# Trying swaps in a nanobody against a CdiI immunity protein

The target is a CdiI immunity protein domain-containing protein from Erwiniaceae.

Target sequence: MHNQQLNHLMGAYFNQDYYLSGETIEEVMQTYLDCEASDTIQALIEECAEFVKKVDAENVFYELYRYDFKPERWGLTSVAFLKLISGLASAFLSKGGINQ

Starting nanobody, numbered sequentially along the chain: QVQLVESGGGLVQAGGSLRLSCAASGRTSSIIIMAWFRQAPGKEREFVAAVYYGGLADYADSVKGRFTISRDNAKNTVFLQMNSLKPEDTAVYYCAADGVTLGVYRASSYDYWGQGTQVTVSS

Computed backbone of the complex, before any changes:
Amino acid sequence: MHNQQLNHLMGAYFNQDYYLSGETIEEVMQTYLDCEASDTIQALIEECAEFVKKVDAENVFYELYRYDFKPERWGLTSVAFLKLISGLASAFLSKGGINQ
Amino acid sequence: QVQLVESGGGLVQAGGSLRLSCAASGRTSSIIIMAWFRQAPGKEREFVAAVYYGGLADYADSVKGRFTISRDNAKNTVFLQMNSLKPEDTAVYYCAADGVTLGVYRASSYDYWGQGTQVTVSS
């Protein structure tokens, strides 16, 4: 299934109104990581790794998620954002942060 | 709370290679992004490369294909393998560690910095 975990992350955790709440990308990600199972988090990491390999990754990300989240508001390309959230998720799993 | 110590700099002829290391100590849990910047005399500090905890990396266009950044999370150490060195790569190279979410390419986004290590590439 393509982008299943990214779609869930963007639609349920990142959305147009997150910036009004004052949350950082790390704070939104911490909520996601605390709420989701480790195999779901692992699947997200794998999706990010595959997504950044796409030739037109920036365009694809914009078309899929432009109504949820715009990384450029934070000075990030979509690829940089994906690398950042993958890093946050990987660090969480490496510490044995299991909420299954 | 985090200390960064660079090593591996030196003098090398054009076309040569060097490997820089940066060891992080102190409160190193949750360092997600580590990066290398460089500063030539009279110039602003510029982005070279960044590596994320999961191993994904970003590079400045000027070093793509010649430099490789990597990290060993168990040792909290980041490396910069520099191949095909050119005189324009001459600079002080600084290790940086992330404490903020914004702008992986911007020096102002990094909370922790090393002292720098000199790289000199002679023609």

All structures, and all verdicts on whether a swap helps, harms or preserves binding, are computed rather than measured.

## Trial 1

Q: Ser30, in the binder's CDR1 loop, grazes target Lys95. Could you help me understand how S30D affects recognition of the target?

A: Predicted recognition suffers. Asp30 forms a salt bridge with Lys95, and binder Leu56 gains contact with target Val52, so the contacts do not explain the loss. The starting design remains the incumbent, the best so far and the basis for the next trial.

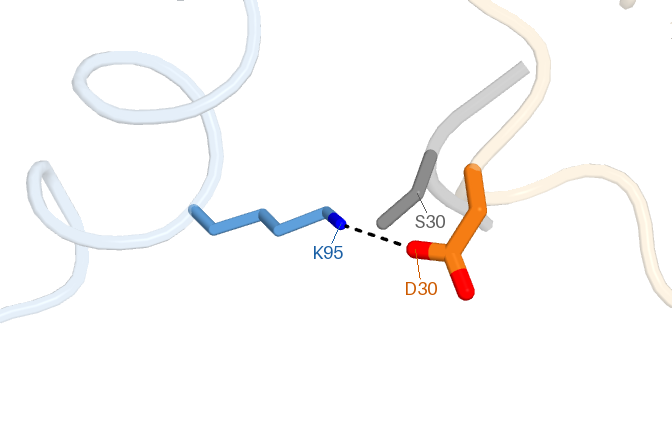
S30D beside target Lys95, with the old side chain gray, the new one orange and the target blue. Each close-up shows one of several predicted models, with close polar atoms joined by dashes; the description keeps to bonds found in a majority of the models.

## Trial 2

Q: Leu102, in the binder's CDR3, rests against target Trp74. What's the predicted effect of L102T on binding?

A: Neutral. The smaller threonine still meets Trp74, which suggests that leucine's extra hydrophobic bulk adds little. The swap is not kept.

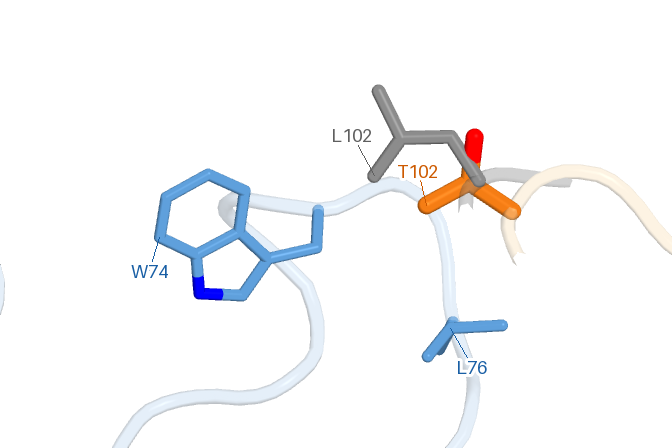
L102T beside target Trp74 and Leu76.

## Trial 3

Q: In CDR2, binder Tyr53 lies along the target helix at Gly87, Ser90, Ala91 and Ser94, hydrogen-bonding to Ser94. Binder Asp58 forms a salt bridge with target Lys83, and CDR3's Arg106 brushes target Gly75. Does Y53G+D58P+R106P make a weaker binder?

A: Yes, a far weaker one is predicted, with no reliable placement on the target. Losing a ring and a salt bridge while adding rigid prolines could all contribute. The incumbent stays.

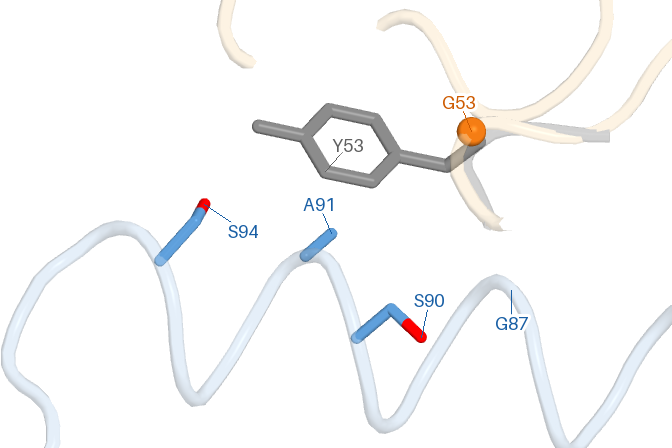
Y53G, overlaid on the earlier pose, with target Gly87, Ser90, Ala91 and Ser94.

## Trial 4

Q: Binder Arg106 only skims Gly75, in a target loop. Does R106L alone reduce binding?

A: Yes, predicted binding falls sharply, and no convincing complex emerges, so the swap is dropped. So faint a contact cannot explain this; arginine may instead support the shape of CDR3.

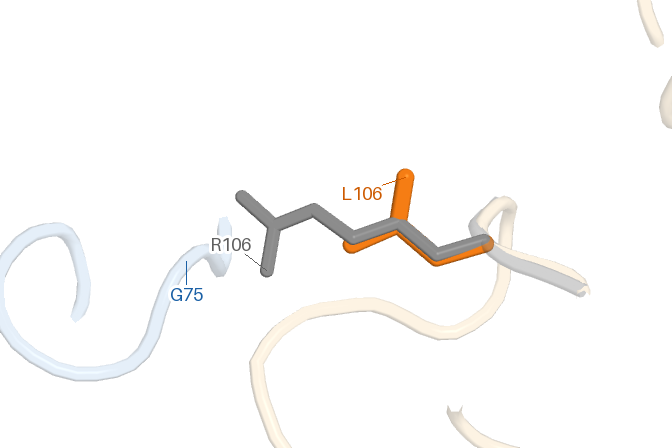
R106L, overlaid on the earlier pose, with target Gly75.

## Trial 5

Q: Binder Leu56 and Asp58 both engage target Lys83, while CDR3's Gly103 lightly touches target Trp74, Gly75 and Leu76. How does L56G+D58E+G103Q affect recognition?

A: Predicted recognition suffers badly, leaving the binder's position uncertain. Glycine removes the side chain that lay against Lys83, and glutamate holds its charge farther out, but no single swap can be blamed. None is kept.

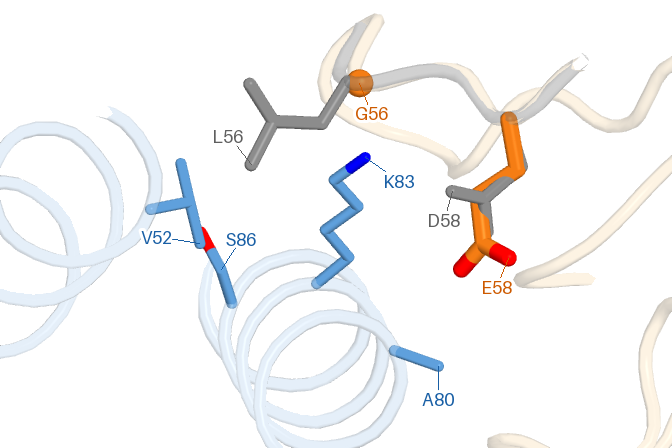
L56G+D58E, overlaid on the earlier pose, with target Val52, Ala80, Lys83 and Ser86.

## Trial 6

Q: In CDR2, binder Tyr52 presses on target Lys83 and Leu84, and binder Ala57 makes a backbone hydrogen bond to Lys83. Binder Gly103 skims the target around Gly75. What's the predicted effect of Y52N+A57G+G103A?

A: Strongly negative, with no dependable pose to inspect. The lost aromatic surface or a floppier CDR2 might be responsible. The incumbent stands.

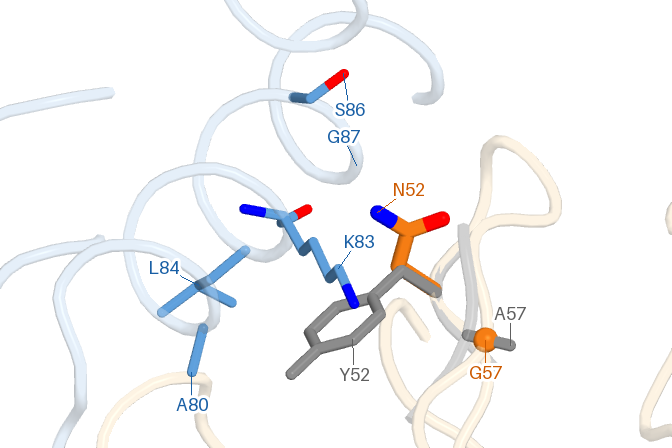
Y52N+A57G, overlaid on the earlier pose, with target Ala80, Lys83, Leu84, Ser86 and Gly87.

## Trial 7

Q: Binder Tyr52 covers target Lys83 and Leu84. Does Y52V by itself make a weaker binder?

A: Yes, a much weaker one is expected, and its docking is unresolved. Valine is hydrophobic but short and branched, so this position probably needs tyrosine's reach or flat face. Tyrosine stays.

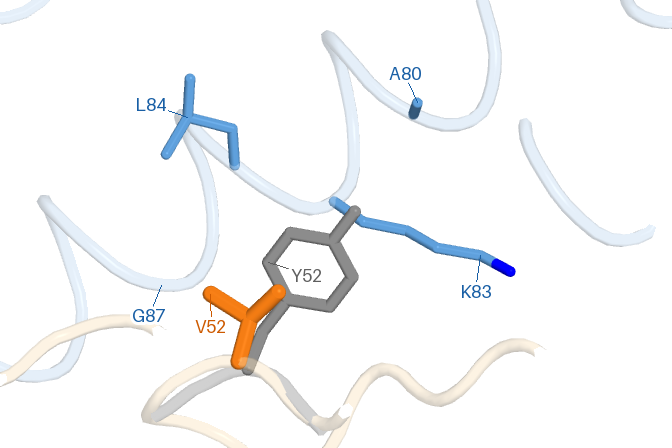
Y52V, overlaid on the earlier pose, with target Ala80, Lys83, Leu84 and Gly87.

## Trial 8

Q: Binder Tyr52 sits on target Lys83 and Leu84, while CDR3's Thr101 and Leu102 meet target Glu26 and Trp74 respectively. Does Y52D+T101H+L102Y reduce binding?

A: Yes, modelled binding drops steeply, and no contacts can be assigned with confidence. Losing Tyr52 may be enough, as trial 7 suggests, and could mask whatever the other swaps do. The incumbent is unchanged.

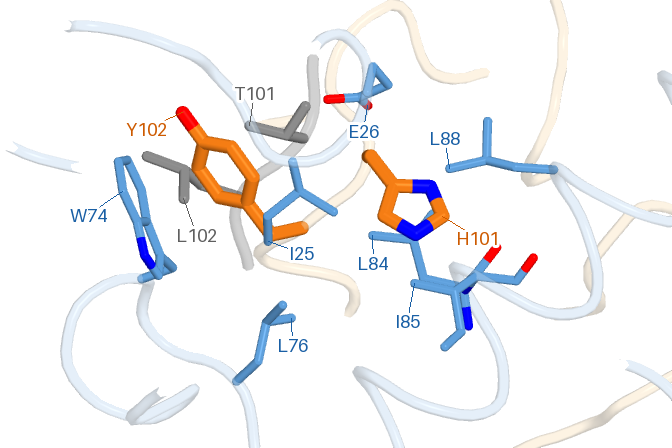
T101H+L102Y, overlaid on the earlier pose, with target residues including Ile25, Glu26, Trp74, Leu76 and Leu84.

## Trial 9

Q: Binder Tyr52 and Tyr53 line the target helix from Lys83 to Ser94, and binder Gly103 grazes the target near Trp74. What does Y52F+Y53N+G103H do to recognition?

A: Predicted recognition suffers greatly, with no trustworthy complex. Keeping a ring at position 52 is not enough in this combination; the missing hydroxyl, the loss of Tyr53 or the added histidine could each matter. All are discarded.

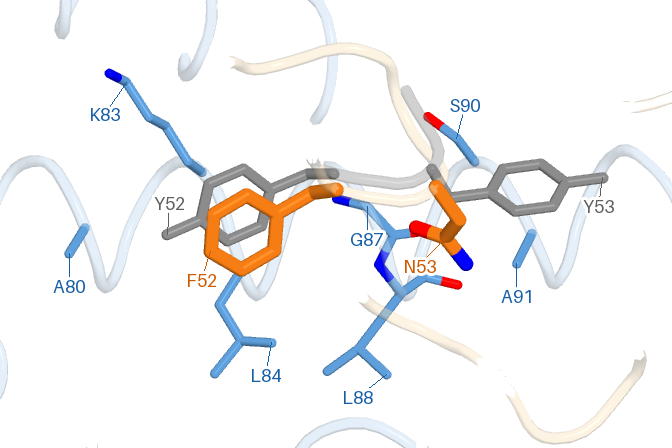
Y52F+Y53N, overlaid on the earlier pose, with target residues including Lys83, Leu84, Gly87, Ser90 and Ala91.

## Trial 10

Q: Binder Leu56 leans on target Lys83. What's the predicted effect of L56Y, in brief?

A: Very negative. The binder can no longer be placed reliably. Leucine can nestle against the hydrocarbon stem of a lysine, and a larger, stiffer tyrosine may not fit that space. Leucine is retained.

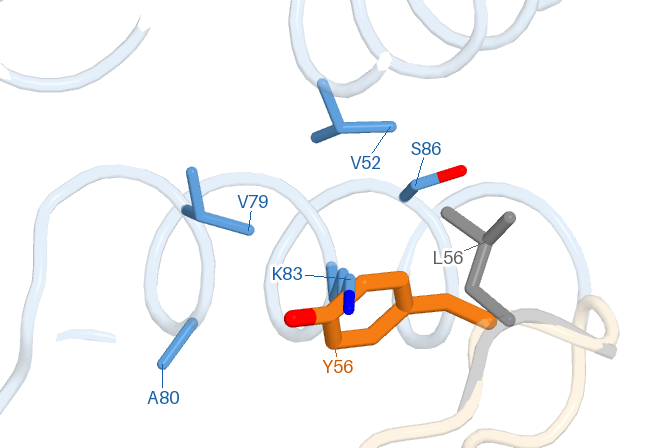
L56Y, overlaid on the earlier pose, with target Val52, Val79, Ala80, Lys83 and Ser86.

## Trial 11

Q: Binder Tyr53 spans the target helix from Gly87 to Ser94, its neighbour Gly54 brushes target Gly87 and Ser90, and binder Gly103 skims target Trp74 to Leu76. Does Y53M+G54R+G103F make a weaker binder?

A: Yes, far weaker by prediction, with no clear binding mode. Methionine lacks tyrosine's ring and hydroxyl, and large residues in place of glycines may crowd the surface, though these effects cannot be separated. The incumbent holds.

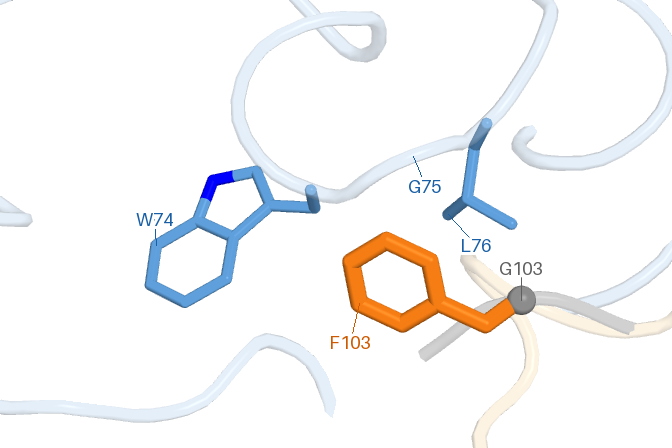
G103F, overlaid on the earlier pose, with target Trp74, Gly75 and Leu76.

## Trial 12

Q: CDR1's Ser29 just reaches target Lys95, binder Gly54 grazes target Gly87 and Ser90, and binder Leu56 rests on target Lys83. Does S29I+G54N+L56A reduce binding?

A: Yes, computed binding is greatly reduced and the pose is uncertain, so the swaps are dropped. Every replacement of Leu56 so far accompanies a large loss, hinting that its size suits the site, although only L56Y is tested alone.

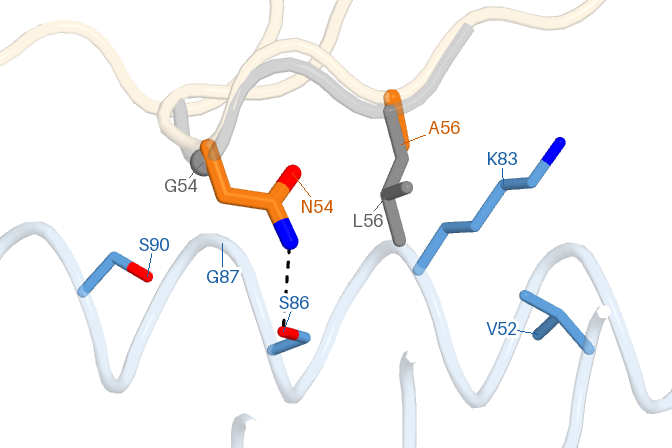
G54N+L56A with target Val52, Lys83, Ser86, Gly87 and Ser90.

## Trial 13

Q: Binder Thr101 sits against target Glu26. Could you help me understand how T101H alone affects recognition?

A: Predicted recognition looks essentially the same. His101 makes only glancing contact with target Glu26 and Leu76, so threonine's closer packing seems dispensable. With no gain, the incumbent stays.

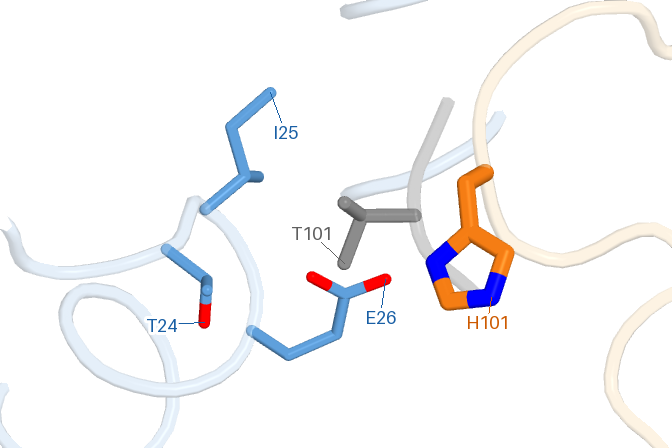
T101H beside target Thr24, Ile25 and Glu26.

## Trial 14

Q: Binder Ser29 grazes target Lys95, binder Leu102 rests on target Trp74, and binder Gly103 skims target Trp74 to Leu76. What's the predicted effect of S29D+L102Y+G103N?

A: Positive, and this design becomes the incumbent. Tyr102 settles against target Ile25, Trp74, Leu76 and Leu84, and hydrogen-bonds to target Glu26 and the backbone of Ile25. Asp29 gains a backbone hydrogen bond to Lys95, while Asn103 makes no lasting target contact.

Tyrosine plausibly suits this patch by offering a ring to its hydrophobic residues and a hydroxyl to its polar edge. Still, the swaps arrive together and share the credit, and L102Y does not rescue trial 8, where Tyr52 is lost.

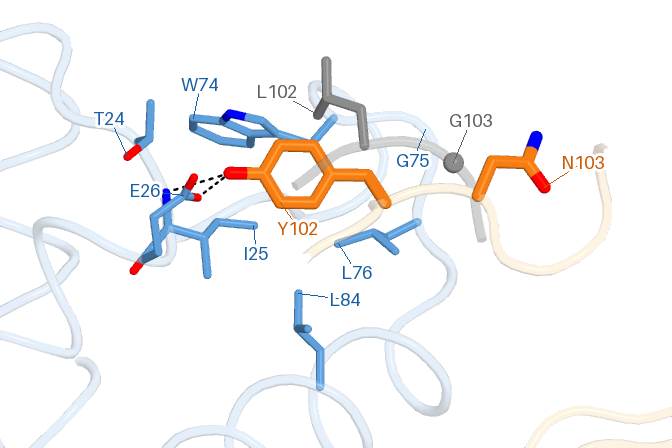
L102Y+G103N with target residues including Ile25, Glu26, Trp74, Leu76 and Leu84.

## Trial 15

Q: Gly99, in the new incumbent's CDR3, has no consistent contact with the target. Does G99P make a weaker binder?

A: No, a stronger one is predicted, and it becomes the incumbent. Pro99 has no consistent target contact either, so its contacts do not explain the gain. Proline restricts the backbone and may hold CDR3 in a shape suited to binding.

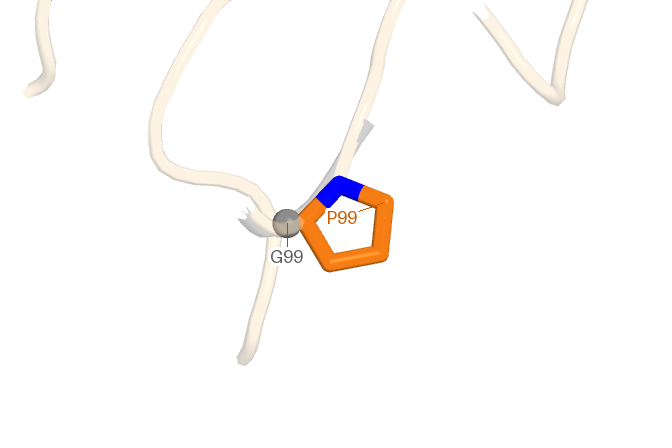
G99P, with no target residue near enough to be drawn.

## Trial 16

Q: Target Leu84 is brushed by CDR1's Ile33 and met more firmly by CDR3's Val100. Binder Tyr102 occupies the patch around target Trp74, hydrogen-bonding to target Ile25 and Glu26. Does I33L+V100P+Y102D reduce binding?

A: Yes, predicted binding falls heavily, with no credible pose. Aspartate removes the ring and would bring a negative charge near Glu26 and hydrophobic residues, while a second proline might distort the loop. The causes remain entangled, and the incumbent stays.

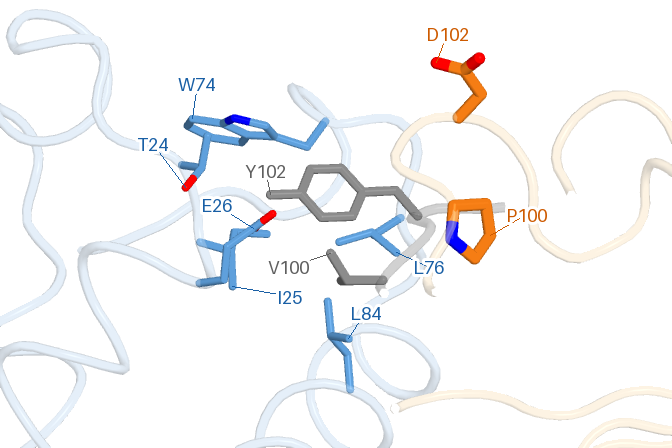
V100P+Y102D, overlaid on the earlier pose, with target Thr24, Ile25, Glu26, Trp74, Leu76 and Leu84.

## What the target wants from a binder

The best design carries S29D+G99P+L102Y+G103N. It is predicted to bind far better than the start, with moderate confidence in the modelled interface.

Final sequence: QVQLVESGGGLVQAGGSLRLSCAASGRTDSIIIMAWFRQAPGKEREFVAAVYYGGLADYADSVKGRFTISRDNAKNTVFLQMNSLKPEDTAVYYCAADPVTYNVYRASSYDYWGQGTQVTVSS

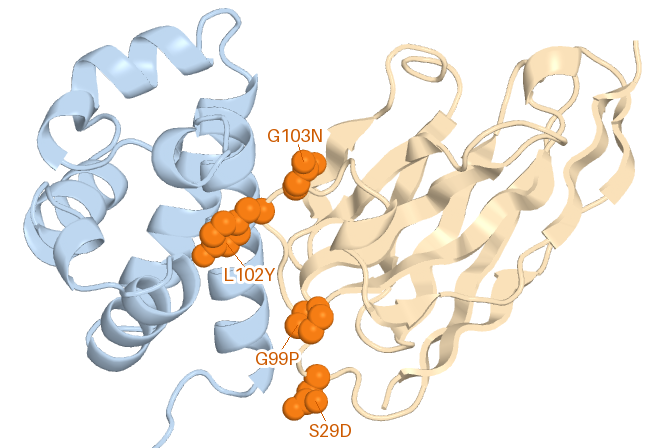
The whole final complex, with the target pale blue, the binder pale orange and the side chains that differ from the start as orange spheres.

The predictions favor a binder that covers the target helix from Lys83 to Lys95. Binder Tyr52 and Tyr53 lay broad rings along it, with Tyr53 hydrogen-bonding to target Ser94. The binder's medium-sized, hydrophobic Leu56 fits against target Ala49, Val52 and Lys83, and its Ala57 backbone bonds to that lysine. Binder Ile32 adds hydrophobic contact with target Gly87 and Leu88, and binder Asp29 makes a backbone hydrogen bond to Lys95.

In CDR3, the favored combination has proline at 99, a compact valine at 100 against target Leu84, and tyrosine at 102 supplying both packing and hydrogen bonds around target Ile25, Glu26 and Trp74. Position 101 tolerates histidine in the starting design, and 103 need not be glycine.

The predictions argue against valine at binder position 52, tyrosine at 56, leucine at 106 and, despite its salt bridge, aspartate at 30. Replacing binder Tyr53, Gly54 or Asp58, or placing an acid at 102, also looks risky, though that evidence comes only from combined swaps.